Nanobody substitutions against a DUF4376 domain-containing protein

Target, a DUF4376 domain-containing protein from Alphaproteobacteria: MIDFAQDPEFRRRRDHDAVNAERTRRLEAGSIFTVPGYGDVALQARLQDMVTLSGLLDGAQARIAAGDVTTIKRFRDRDNTDHLLTPPQIAQMVQIGTAWVEAVYNASWDIKKLDPVPADFTDDGHWPPVR

Starting nanobody binder, numbered sequentially like the target: QVQLQESGGGLVQPGGSLRLSCAASGSISSINIMGWYRQTPGNQRELVATISDDGGTLYADSLKGRFTISRENAENTVYLQMNSLKPEDTAIYYCKYLSADPPNKLSSYWGQGTQVTVSS

All structures here are computed, and the binding outcomes drawn from them are predictions rather than measurements.

Problem 1. What would you expect P to R at binder position 103, in CDR3, to do to binding strength?

Solution. Probably weaken it. P103 only grazes target E102, and the variant has no reliable modelled placement. So faint a contact explains little, though proline's rigid ring may help shape the loop.

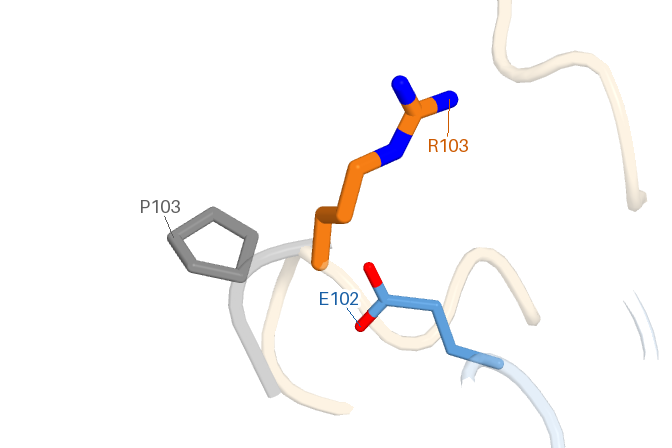
P to R at position 103, overlaid on the earlier pose near target E102, with the old side chain gray, the new one orange and target residues blue. In every panel, a dashed line is a polar contact in that particular model; the text counts only contacts that most of the models share.

Problem 2. Would D to L at binder position 54, in CDR2, likely compromise the hold on the target?

Solution. Yes, a looser hold is predicted. D54 lightly brushes target Y105, and with leucine the binding geometry becomes uncertain. The site may prefer a polar or charged group.

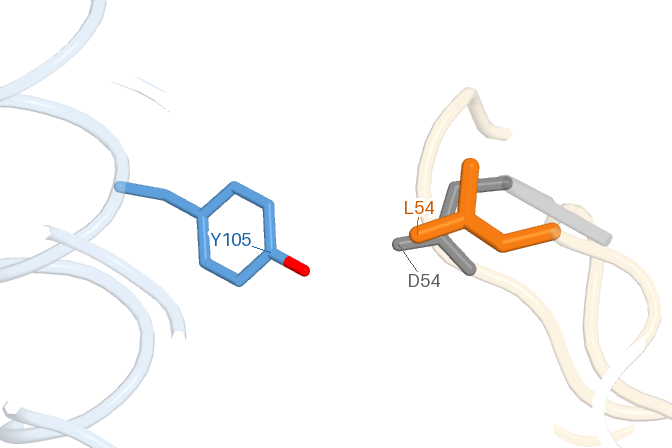
D to L at position 54, beside target Y105.

Problem 3. Does P to Y at binder position 102, in CDR3, strengthen or weaken the complex?

Solution. It is predicted to weaken it. Proline rests against target E102, whereas tyrosine, despite its size, hardly reaches that residue. The compact ring seems to fit this turn better.

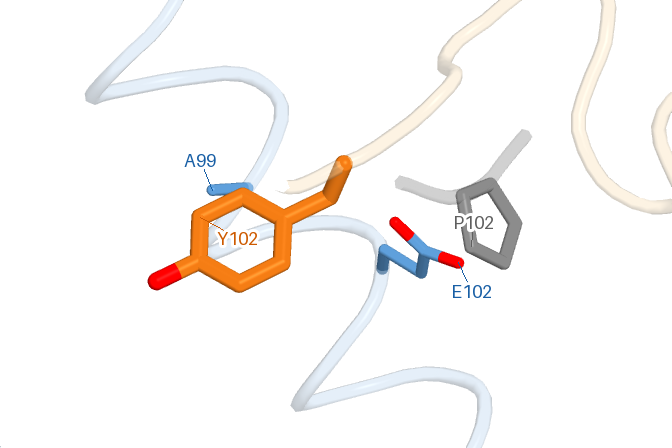
P to Y at position 102, with target A99 and E102.

Problem 4. How would you expect L to E at binder position 58, in CDR2, to affect binding?

Solution. Probably weaken it greatly. Leucine lies against target L47, Q48 and V51, and the glutamate variant finds no dependable pose. Burying a charge on this largely hydrophobic patch is likely costly.

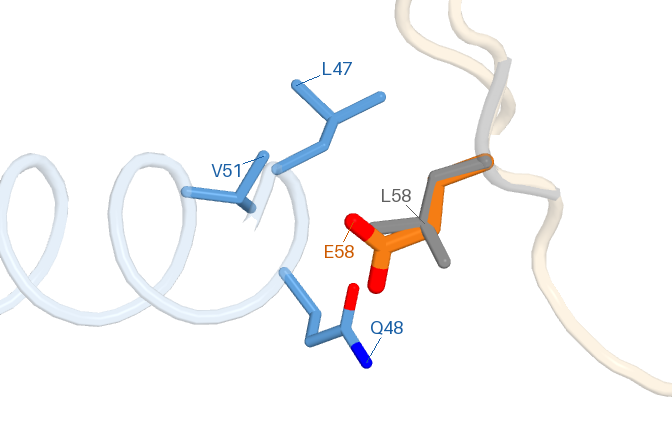
L to E at position 58, overlaid on the earlier pose with target L47, Q48 and V51.

Problem 5. Is D to M at binder position 54 likely to loosen the hold?

Solution. Yes, the hold probably loosens. In place of aspartate's faint touch on target Y105, there is no trustworthy arrangement to inspect. Flexible methionine fails like branched leucine, suggesting that the lost acidic group matters.

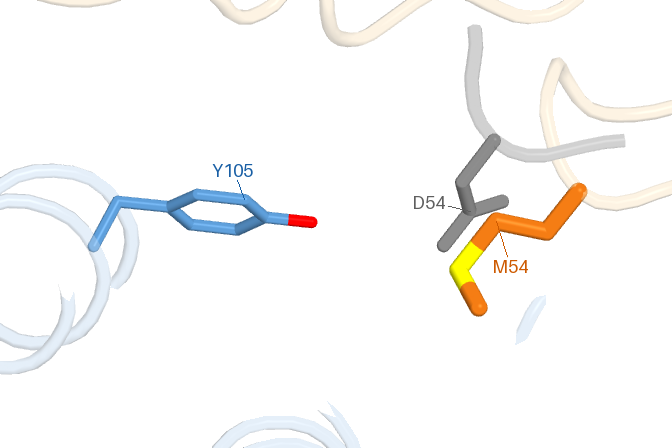
D to M at position 54, beside target Y105.

Problem 6. Does L to I at binder position 106, in CDR3, make the complex stronger or weaker?

Solution. Much weaker, by prediction. L106 nestles among target S54, L57, V94 and T98, and its backbone hydrogen bonds to Q95. With isoleucine, the pose is unresolved. The two are equally large, but isoleucine branches nearer the backbone, so this pocket apparently selects for shape.

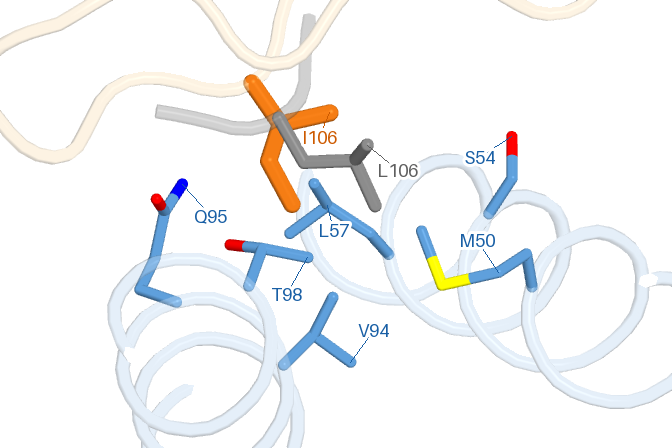
L to I at position 106, among target S54, L57, V94, Q95 and T98.

Problem 7. What would you expect from I to G at binder position 31, in CDR1, together with P to S at position 102?

Solution. Probably far weaker binding. I31 leans on target Y105 and W109, P102 leans on target E102, and the variant cannot be placed with confidence. Glycine removes a hydrophobic side chain and serine frees the loop, but this round cannot divide the blame.

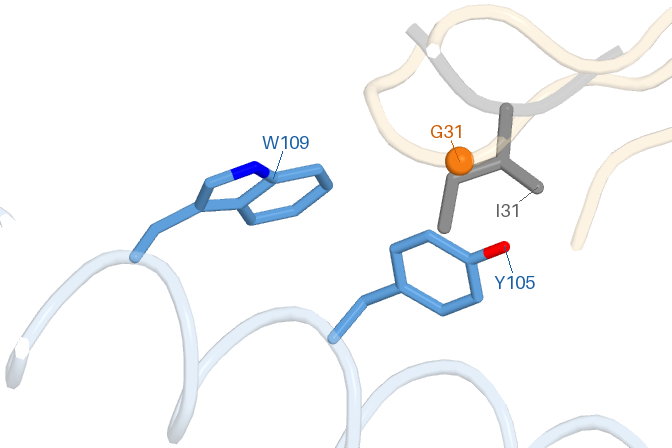
I to G at position 31, with target Y105 and W109.

Problem 8. Would S to R at binder position 30, in CDR1, likely compromise the hold?

Solution. Unlikely; the hold probably tightens. Both residues sit against target W109. Arginine may cover more of the aromatic ring and offer it a favorable positive charge, though the contacts alone do not establish this. The variant becomes the parent sequence.

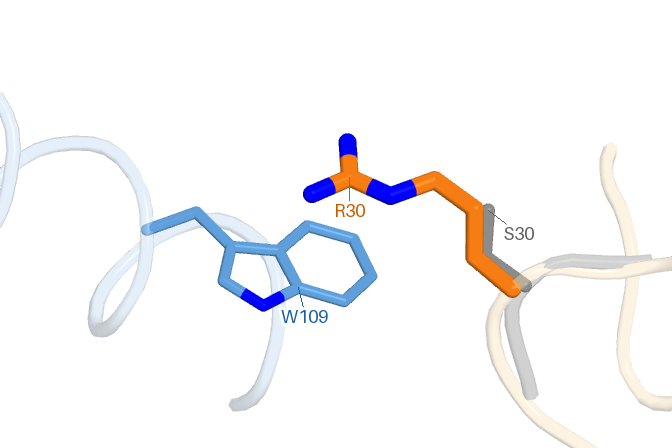
S to R at position 30, beside target W109.

Problem 9. Does S to L at binder position 108, in CDR3, strengthen or weaken the complex?

Solution. It is predicted to weaken it sharply. Serine hydrogen bonds to target D58, while the leucine variant settles into no convincing pose. Leucine's side chain cannot donate that bond and may crowd the acid.

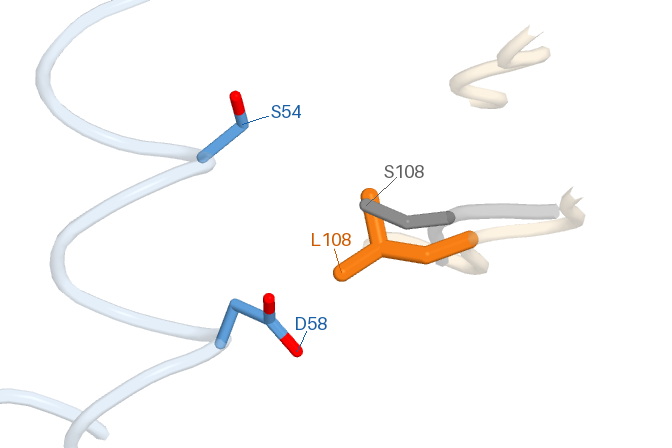
S to L at position 108, with target S54 and D58.

Problem 10. What, if anything, would you expect D to E at binder position 54 to do to binding?

Solution. Probably strengthen it. In the current parent sequence, D54 forms a salt bridge with target R23, and glutamate keeps it. The longer side chain may reach more comfortably, and a need for negative charge would also account for the leucine and methionine results. E54 joins R30 in the parent sequence.

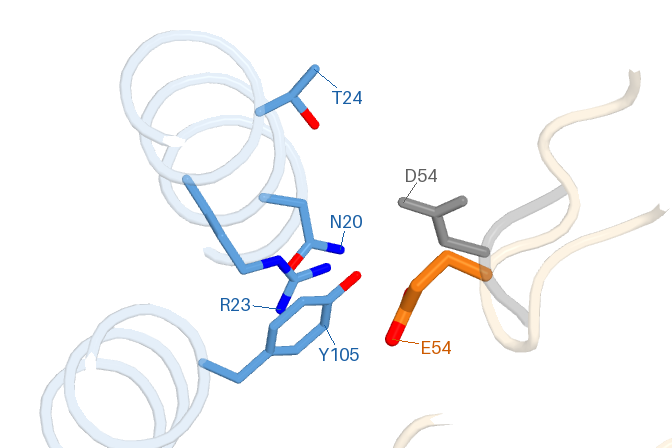
D to E at position 54, with target N20, R23, T24 and Y105.

Problem 11. Would T to W at binder position 50, in CDR2, likely undermine the hold?

Solution. Yes, severely, according to the prediction. Threonine skims target L47 and V51. Tryptophan presses on V51, but binder L106 loses its backbone hydrogen bond to target Q95. The bulky ring may push the partners out of alignment.

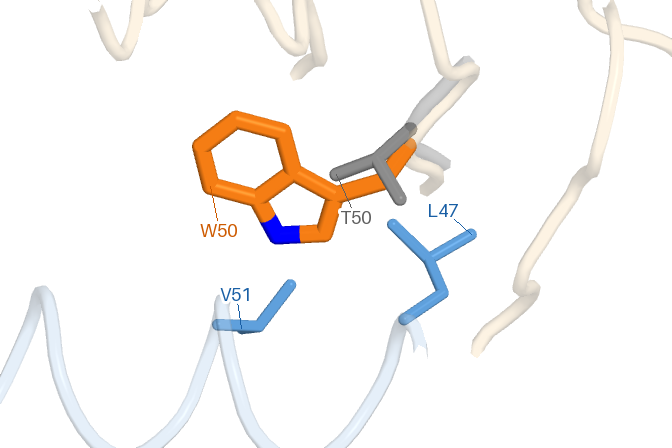
T to W at position 50, with target L47 and V51.

Problem 12. Does K to Y at binder position 96, in CDR3, leave the complex stronger or weaker?

Solution. Far weaker, as modelled. Lysine makes a hydrogen bond to target S54 and a salt bridge with D58, whereas tyrosine only grazes V51 and S54. Elsewhere, binder I33 trades target M50 for V51, and binder P103 gains V101 and E102. Binder L58 leaves target L47, and binder L106 leaves L57. The charge pair seems to anchor the surrounding fit.

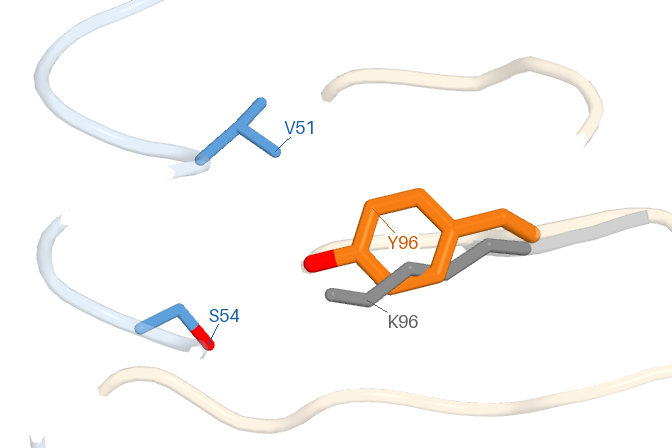
K to Y at position 96, with the old binder overlaid on the new pose near target V51 and S54.

Problem 13. How would you expect N to Y at binder position 104, in CDR3, to affect binding?

Solution. Probably weaken it. Asparagine contacts target A99, and tyrosine contacts both A99 and E102. The added contact does not explain the decline; perhaps the large ring strains the loop.

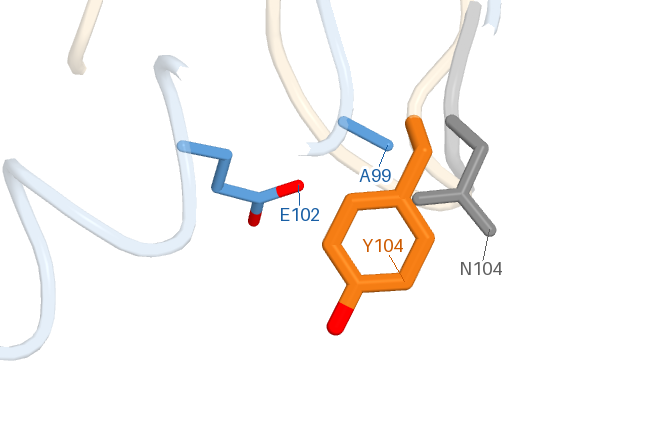
N to Y at position 104, with target A99 and E102.

Problem 14. Would A to I at binder position 100 plus N to G at position 104, both in CDR3, likely compromise the hold?

Solution. Unlikely; a much tighter hold is predicted. A100 scarcely meets target T98 and E102, while isoleucine fits against T98 and V101. Position 104 exchanges its contact with target A99 for backbone hydrogen bonds to T98 and E102, and binder T50 now rests on target L47. Isoleucine may fill a gap while glycine lets the loop draw close, but neither is tested alone. Both substitutions enter the parent sequence.

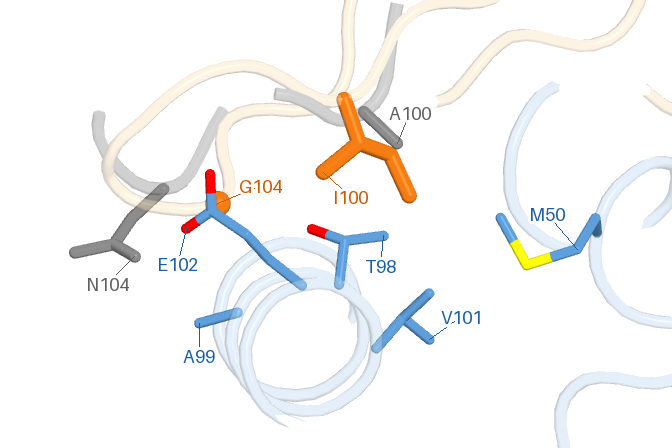
A to I at position 100 and N to G at position 104, with target M50, T98, A99, V101 and E102.

Problem 15. Does I to W at binder position 51, in CDR2, strengthen or weaken the complex?

Solution. Neither; predicted binding is about the same. Isoleucine just brushes target L47, and tryptophan makes no consistent target contact. Binder S52 gains contact with L47, and binder D53 touches and hydrogen bonds to target Y105, without evident net benefit. The parent sequence keeps I51.

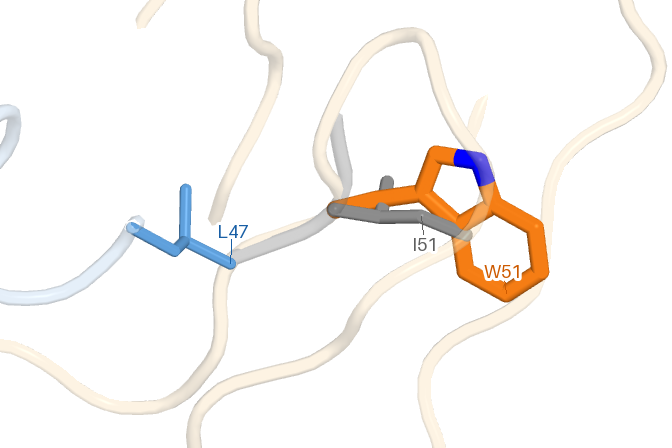
I to W at position 51, near target L47.

The best design carries R30, E54, I100 and G104. Its interface is confidently modelled, and it is predicted to bind far better than the starting nanobody.

Final sequence: QVQLQESGGGLVQPGGSLRLSCAASGSISRINIMGWYRQTPGNQRELVATISDEGGTLYADSLKGRFTISRENAENTVYLQMNSLKPEDTAIYYCKYLSIDPPGKLSSYWGQGTQVTVSS

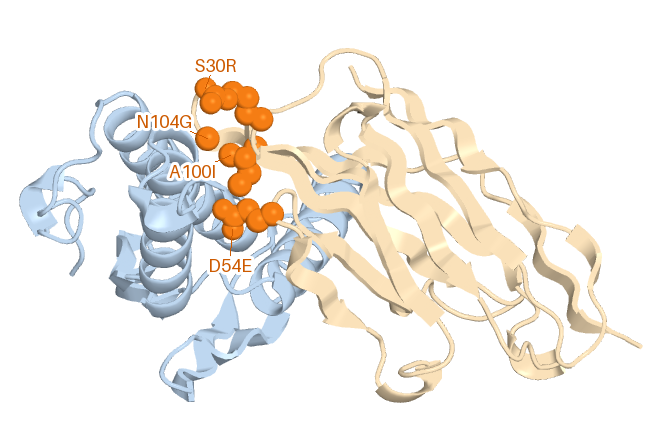
The final complex, with the target pale blue, the binder pale orange and side chains that differ from the start as orange spheres.

On this helical site, the predictions favor closely fitted hydrophobic side chains. Binder L106 occupies the pocket of target S54, L57, V94 and T98, while binder I33, T50 and L58 cover the patch around target L47. Binder I31 and R30 meet target W109, and binder P102 rests on target E102. Isoleucine at 100 and glycine at 104 are favored as a pair around target T98.

The predictions also favor matched polar partners: binder K96 and S108 for target D58, and binder E54, which pairs with target R23 and hydrogen bonds to T24. They disfavor nonpolar replacements at binder positions 54 and 108, tyrosine at 96, an acid at 58, and even the modest change to isoleucine at 106. Avoid, too, the large aromatic rings tried at 50, 102 and 104, and keep proline at 103.